# Substitutions in a minibinder against isoleucyl-tRNA synthetase

The target is isoleucyl-tRNA synthetase from Rhodobacterales.

Target sequence: MDDLDQKILAALAADSSTSTSRLGRRFKVARSTVQARIERMERSGVIAGYTVKLGQAMSVRRVRATVLIGAESRAQAAIVARLKAMPEVEALHTTMGRMAMIVQIAADSTEMLDEVLDRIGQVPGITETDSMIHLSTKFDRAT

Starting binder sequence: SLSEEAKEFLRILLRRYENGKPKFPIVGIRVDEEGNILIHFKNVPFTEELRKRIISELKELLAQ

Structure prediction before any mutation:
Amino acid sequence: MDDLDQKILAALAADSSTSTSRLGRRFKVARSTVQARIERMERSGVIAGYTVKLGQAMSVRRVRATVLIGAESRAQAAIVARLKAMPEVEALHTTMGRMAMIVQIAADSTEMLDEVLDRIGQVPGITETDSMIHLSTKFDRAT
Amino acid sequence: SLSEEAKEFLRILLRRYENGKPKFPIVGIRVDEEGNILIHFKNVPFTEELRKRIISELKELLAQ
């Protein structure tokens, strides 16, 4: 992967809607060169795919929470497996604190969020949670 | 002051605590310096004492 490939990747990571024509002008290369480089990176798996960010008018305003989970240590693997099966649980991290796990929740409504928090609490081995309910997302830089 | 979205969630919880028996009850509610709602749940029995306390806390927060 050369310097041009890296510049194209950085531009797409910042704004994936950038056209090959604009990238060609920006980097002073032919549009067809940019297109060939992008296609090569897609075939090789350097670019794994693309996603869309939904606008507020189209986006169901998903209600989000960060949840710290206190659990019996011997139950942790089973809890992880159970939570992984819940589509509302978008991420789970283990931590080094008293609350051994952090999960990120997204629900389609406030009623659904309440139901999700209750379902989490019913997972065997979970003894307590601390939930921070998000108000709005001001920005989110996906990595 | 709390956002309308935050108040709506608290009203859902209040209705649930006035009429229901949650299996995984709230044992504490607070609002941090940024206005985020922080809710602590614990696997303990849902007593009438706990119900009354959580209802009172929810109503107090909603009155702000």

All structures and binding outcomes described here are computed, not measured.

## The second strand, the first helix and a loop

The first candidate carries H40S, in the binder's second strand, and is predicted to bind far more weakly than the starting design. His40 hydrogen-bonds to target Glu128 and rests against target Asp130, whereas the serine variant cannot be placed on the target with confidence. Serine can also form hydrogen bonds, but it is probably too short to span these acidic residues as the imidazole ring does. The starting design remains the best design so far.

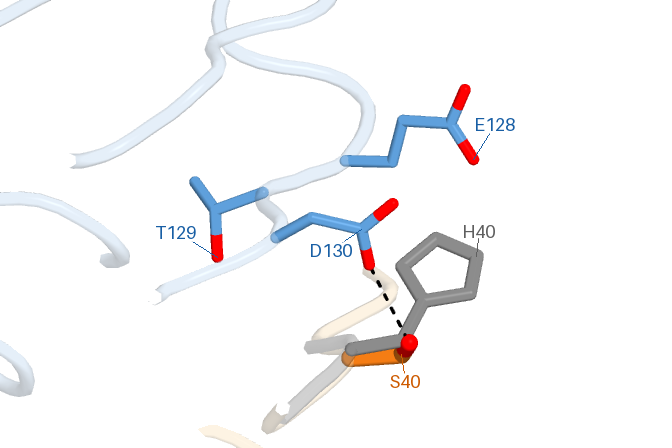
H40S beside target Glu128, Thr129 and Asp130, with the old side chain in gray, the new one in orange and target residues in blue. Dashes in these pictures mark polar contacts in a single prediction; some don't hold up in repeat predictions, and the text doesn't count them.

With R16Y, in the binder's first helix, the modelled interface deteriorates sharply. Arg16 lies against Asp114 and Asp118 on a target helix and forms salt bridges with them. Tyrosine gives no reliable bound arrangement, plausibly because a bulky, neutral ring cannot balance the charge of this acidic patch. The substitution is dropped.

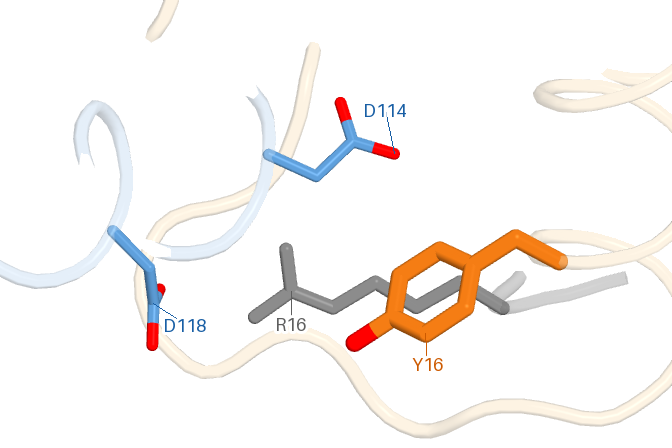
R16Y with target Asp114 and Asp118.

F24Y, in a binder loop, makes a far poorer predicted binder. Phe24 sits against target Gly121, Glu128 and Thr129, and with tyrosine the binder's placement becomes uncertain. The only addition is a hydroxyl, which suggests that the ring fits too closely to admit it or to let it find a hydrogen-bond partner. Phe24 stays.

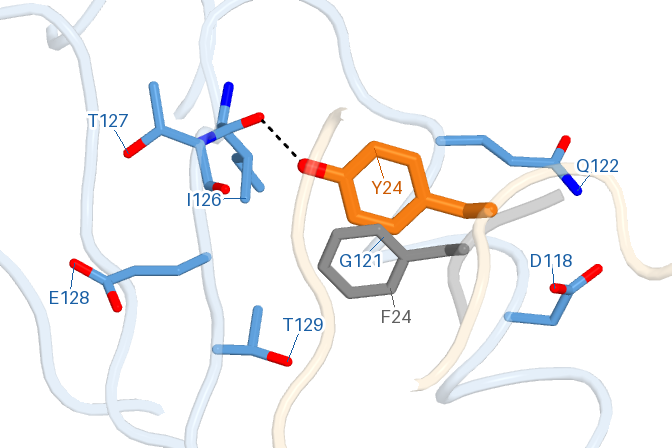
F24Y among target residues including Gly121, Glu128 and Thr129.

The next candidate has I39H in the second strand, and predicted binding is greatly reduced. Ile39 pairs with target Ser131 through a backbone hydrogen bond, while the histidine variant yields no dependable complex. Histidine could make the same backbone bond, so that contact does not explain the result. A polar ring may suit this strand position less well than a hydrophobic, β-branched side chain. Ile39 is retained.

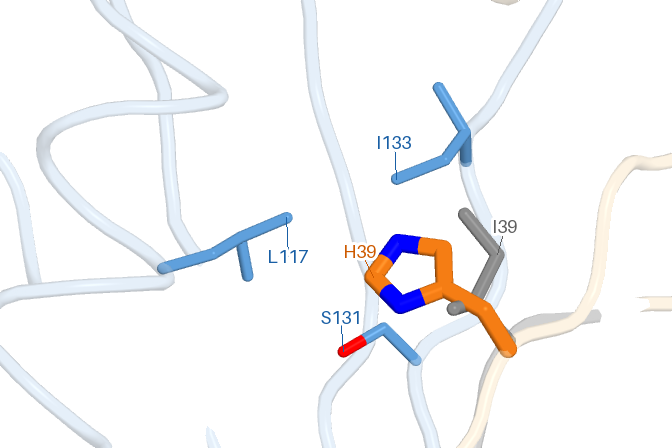
I39H near target Leu117, Ser131 and Ile133.

R16K, in the first helix, is predicted to bind more tightly. Lysine preserves the salt bridges to target Asp114 and Asp118, although it lacks arginine's close packing against them in this model. The contacts do not show where the advantage arises, but the compact ammonium group may settle more easily between the carboxylates. This candidate becomes the best design so far, and Lys16 is carried forward.

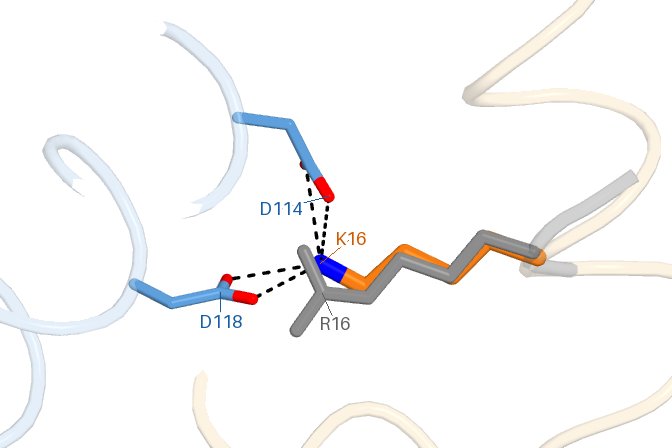
R16K with target Asp114 and Asp118.

After K23T, in a binder loop, predicted binding is essentially unchanged. Lysine and threonine each only graze target Gln122, so the charge at this position seems to contribute little. The neighbouring binder residue Phe24 gains contact with target Ile126 without evident benefit, and the substitution is not kept.

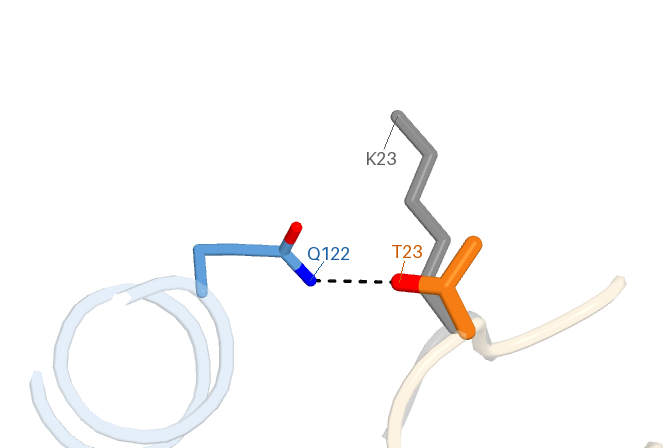
K23T beside target Gln122.

K42Y, at the end of the second strand, gives a much poorer predicted binder. Lys42 lies against target Glu128, and the tyrosine variant has no well-defined position on the target. Although lysine forms no salt bridge here, its flexibility and positive charge probably suit the acidic surroundings better than a rigid aromatic ring. Lys42 stays.

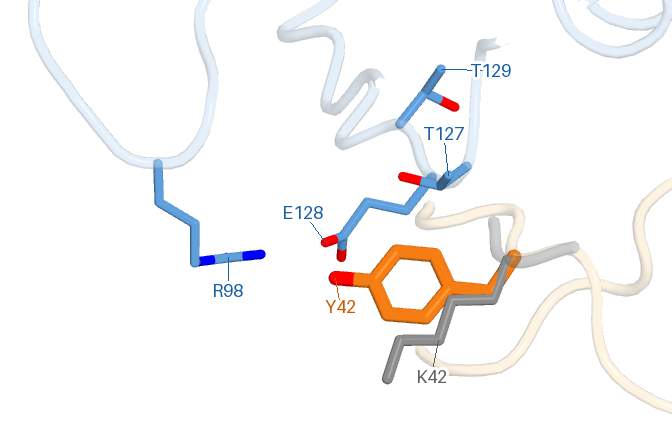
K42Y, with the variant laid onto the earlier design's pose, near target Arg98, Thr127, Glu128 and Thr129.

## The start of the first helix and the paired strands

With E5L, near the start of the binder's first helix, the modelled interface improves. Glu5 forms a salt bridge with target Arg61, whereas Leu5 makes hydrophobic contact with target Val63. A salt bridge must compete with water for its charged groups, so covering a nonpolar side chain may be worth more here. Leu5 joins Lys16 in the best design so far.

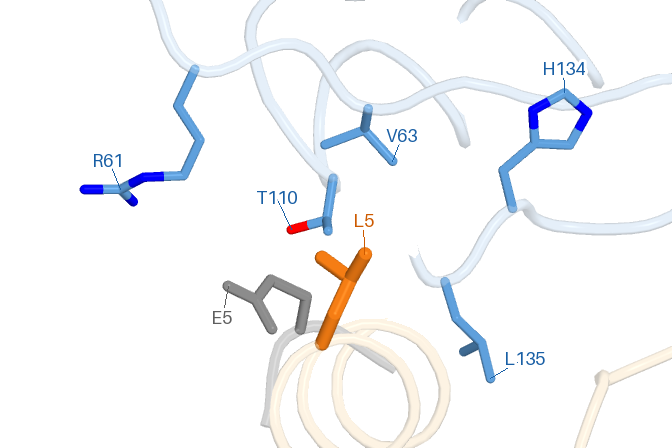
E5L among target Arg61, Val63, Thr110, His134 and Leu135.

A candidate combining N36Y and I39Y, both in the second strand, is predicted to bind far more weakly. Beforehand, Asn36 only brushes target Leu135 and Ile39 pairs with the backbone of target Ser131; afterwards, no trustworthy complex emerges. The large rings may obstruct the pairing of the strands. That would agree with I39H, but the effect cannot be assigned to either tyrosine alone. Neither is kept.

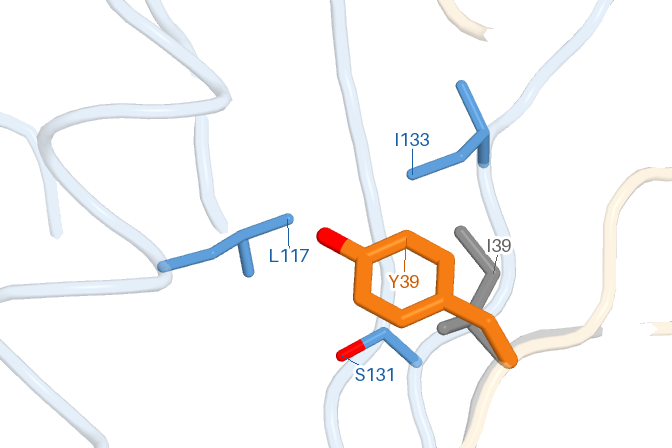
I39Y near target Leu117, Ser131 and Ile133.

A candidate combining N36M and F41H, in the same strand, is predicted to bind far more tightly. Where Asn36 hardly reaches target Leu135, Met36 lies against both that residue and target Met132. His41 preserves what Phe41 does, contacting target Leu117 and hydrogen-bonding to the backbone of target Thr129. Elsewhere, binder Leu5 gains contact with target Thr110, and binder Ile39 with target Ile133. Broader nonpolar packing is a plausible explanation, although the contributions of the two substitutions are not separated. Both are carried forward in the best design so far.

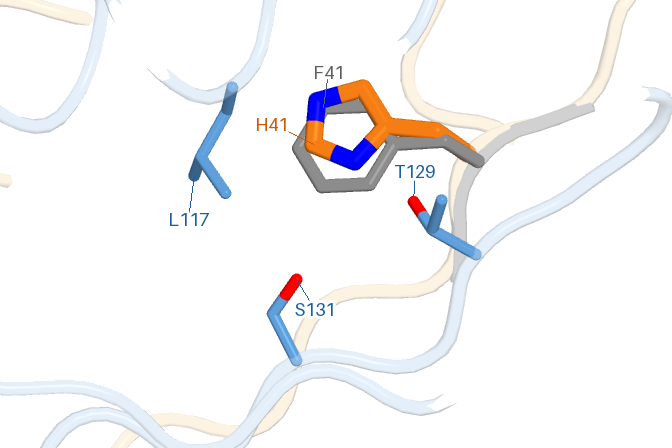
F41H with target Leu117, Thr129 and Ser131.

L5E returns glutamate to the first helix, and predicted binding is reduced. Leu5 rests on target Val63 and Thr110, while Glu5 makes only glancing contact with target Val63 and Leu135. Binder Glu8 also loses its hydrogen bond to target Thr110, and binder Phe9 its packing against target Asp114. Leucine thus outranks glutamate in two backgrounds, which supports the idea that nonpolar contact helps seat this end of the helix. Leu5 is retained.

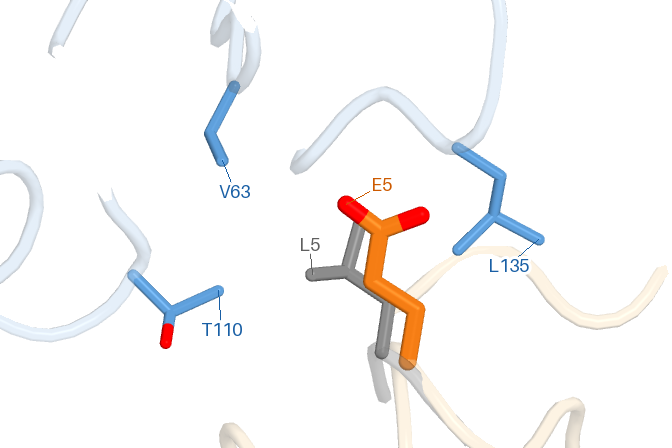
L5E with target Val63, Thr110 and Leu135.

H41R, in the second strand, causes the modelled interface to deteriorate greatly. Arginine keeps histidine's contact with target Leu117 and its backbone bond to target Thr129, and adds a salt bridge to target Asp114. However, binder Lys16 no longer packs against that aspartate, and binder Ile39 loses contact with target Ile133. The long, charged side chain may crowd a site that Lys16 already serves, as the compact rings of phenylalanine and histidine do not. An added salt bridge is evidently no guarantee of a better prediction, and His41 stays.

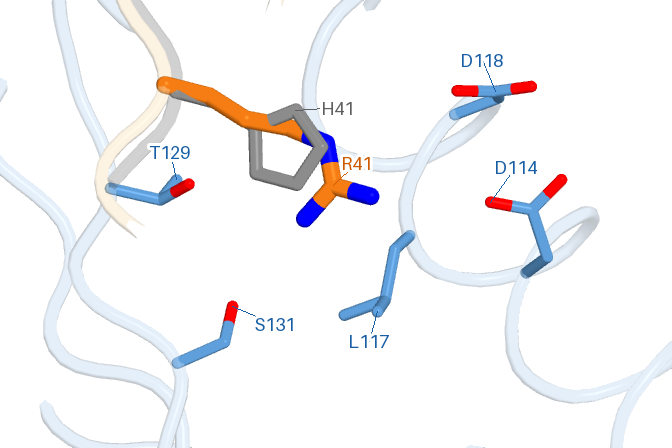
H41R among target Asp114, Leu117, Asp118, Thr129 and Ser131.

Together, the adjacent strand substitutions L38K and I39V leave predicted binding about the same. Lys38 lies on target Met132 as Leu38 does, presumably using the hydrocarbon part of its side chain. Val39 keeps the backbone bond to target Ser131 but lacks isoleucine's contact with target Ile133. Valine is also hydrophobic and β-branched, which may be why it is tolerated in this pair, although opposing effects could be cancelling. Neither substitution is adopted.

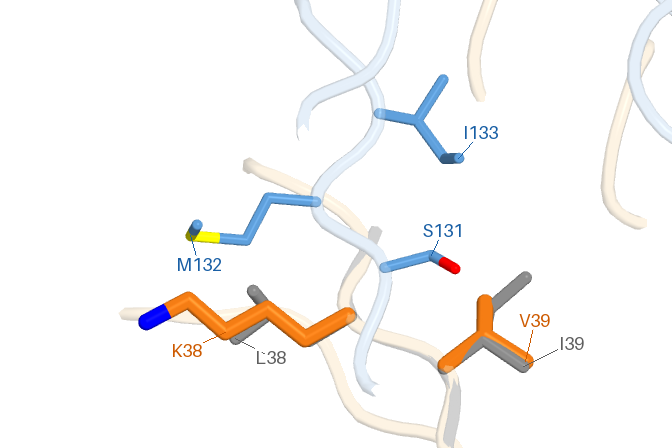
L38K and I39V opposite target Ser131, Met132 and Ile133.

M36F, near the start of the second strand, yields a poorer predicted binder. Methionine reaches target Met132 and Leu135, but phenylalanine retains only the latter. Packing is also lost along the strand, between binder Ile37 and Ile39 and target Ile133, and between binder His41 and target Leu117. Hydrophobicity alone appears insufficient, and a rigid ring may shift the strand where a flexible chain adapts to the surface. Met36 remains.

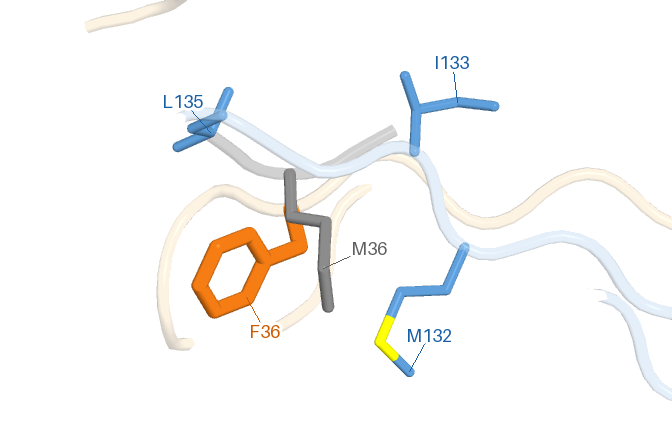
M36F with target Met132, Ile133 and Leu135.

## The acidic target helix and the edges of the interface

With L13K in the first helix and N43G in the loop after the second strand, predicted binding is reduced. Leu13 scarcely meets target Asp114, whereas Lys13 lies against it and forms salt bridges with it and target Asp118. Gly43 keeps the backbone bond to target Thr127 but gives up asparagine's packing there.

The changes spread across this candidate's interface. Binder Phe9, Ile12 and Phe24 gain contact with target Leu117, Asp114 and Ile126, respectively, while binder Ile37 and Ile39 lose their packing against target Ile133, and binder His41 against target Leu117. Closer engagement of the helix may come at the strand's expense, or glycine may loosen the strand's end. The pair does not distinguish these explanations, and both substitutions are dropped.

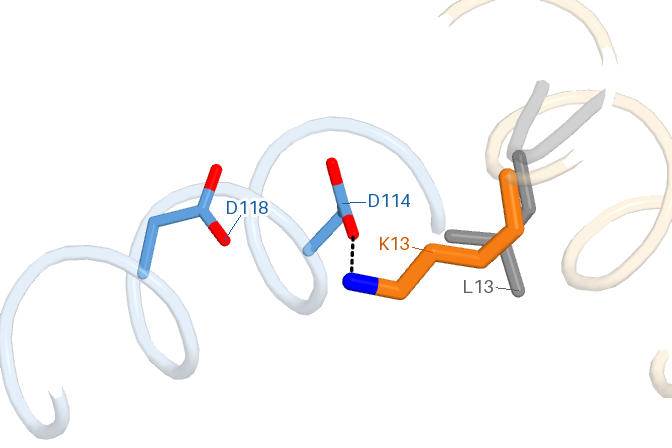
L13K with target Asp114 and Asp118.

The candidate carrying K16N in the first helix is predicted to bind more weakly. Lys16 rests against target Asp114 and forms salt bridges with it and target Asp118. Asn16 offers only a hydrogen bond to Asp114, and new packing of binder Leu13 against that residue does not compensate. Asparagine probably lacks both the reach and the charge for this patch, so Lys16 stays.

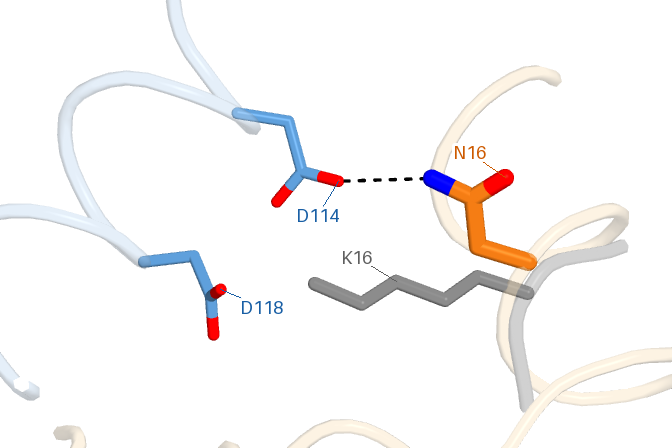
K16N with target Asp114 and Asp118.

M36R, in the second strand, makes no appreciable difference to predicted binding. Arginine covers target Met132 and Leu135 as methionine does, although binder Ile39 loses contact with target Ile133. Taken with M36F, this suggests that length and flexibility matter more at position 36 than a wholly nonpolar side chain. The best design so far keeps Met36.

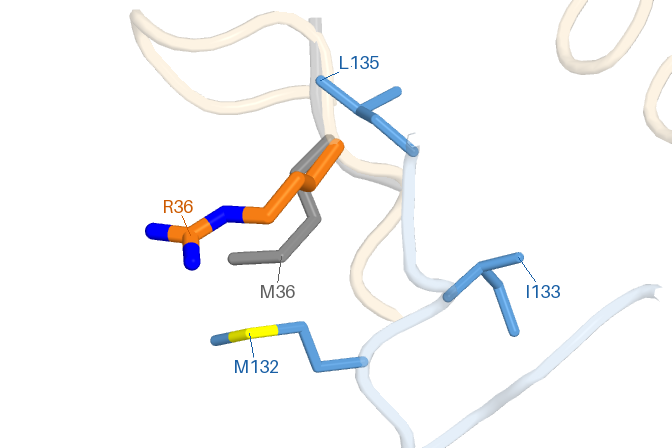
M36R with target Met132, Ile133 and Leu135.

With E34K, in the loop before the second strand, the modelled interface fares about the same. Glutamate and lysine both merely skim target Leu135. The position seems too peripheral for even a reversal of charge to matter, and Glu34 is retained.

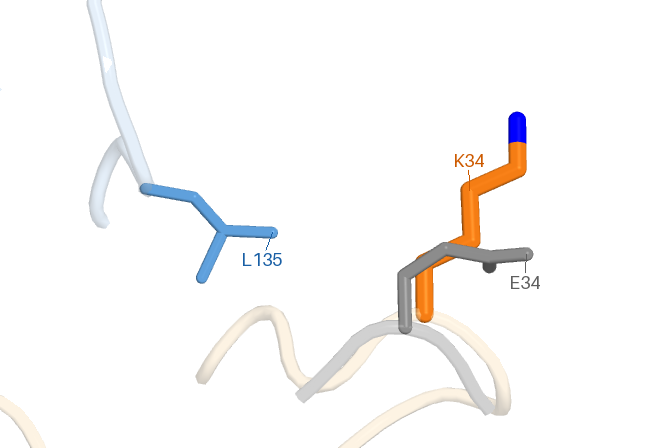
E34K beside target Leu135.

K16H, in the first helix, produces a poorer predicted binder. Histidine hydrogen-bonds to target Asp114 but loses lysine's packing there and its salt bridges to target Asp114 and Asp118. Histidine is shorter than lysine and mostly uncharged at neutral pH. Along with the tyrosine and asparagine variants, this points to a preference for a long, positively charged side chain. The substitution is not kept.

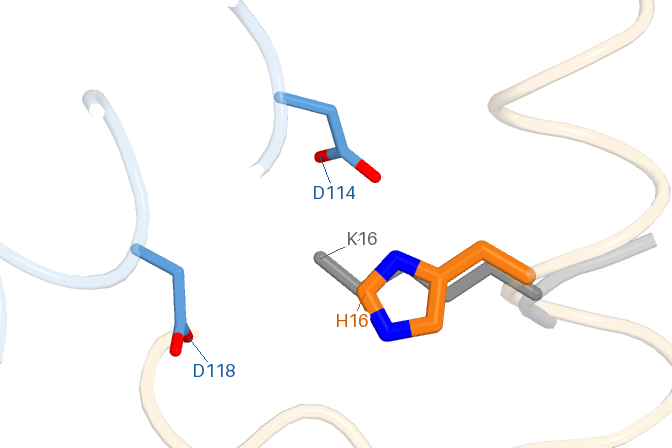
K16H with target Asp114 and Asp118.

## The interface as a whole

The best design overall carries E5L, R16K, N36M and F41H. It is predicted to bind far more tightly than the starting design, and its interface is modelled with confidence.

Final binder sequence: SLSELAKEFLRILLRKYENGKPKFPIVGIRVDEEGMILIHHKNVPFTEELRKRIISELKELLAQ

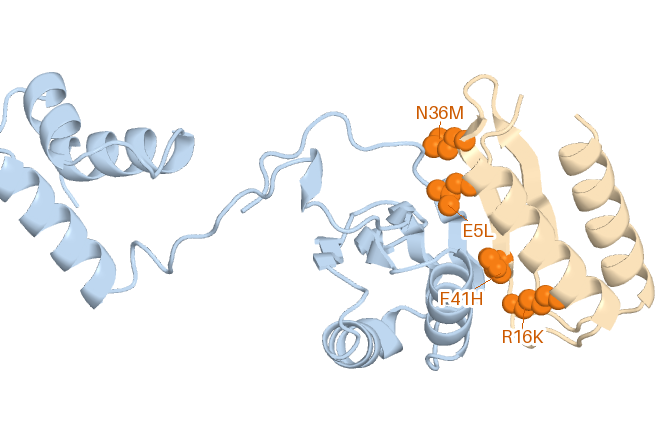
The whole final complex, with the target in pale blue, the binder in pale orange and the side chains that differ from the start as orange spheres.

The predictions favor a binder that pairs a strand with the target, using backbone hydrogen bonds from binder positions 37, 39, 41 and 43 to target Ile133, Ser131, Thr129 and Thr127, respectively. Along this binder strand, they favor a long, flexible side chain at 36, either methionine or arginine, to cover target Met132 and Leu135. A hydrophobic, β-branched residue suits position 39, and a compact ring at 41 rests on target Leu117. Binder His40 and Lys42 suit the acidic surface around target Glu128 and Asp130, while binder Phe24 fits against target Gly121, Glu128 and Thr129.

On the binder's helix, the predictions favor leucine at 5 against target Val63 and Thr110, and a positive charge at 16, preferably lysine, facing target Asp114 and Asp118. Binder Phe9 and Ile12 supply packing between these sites, although no candidate varies them. Binder positions 23 and 34 appear tolerant, as does 38 in the one pairing tried.

The predictions disfavor neutral residues at binder position 16, glutamate at 5, tyrosine at 24 or 42, phenylalanine at 36, histidine and possibly other rings at 39, serine at 40 and arginine at 41. They also give no support to extra salt bridges with the target's acidic helix when packing along the paired strands is lost in exchange.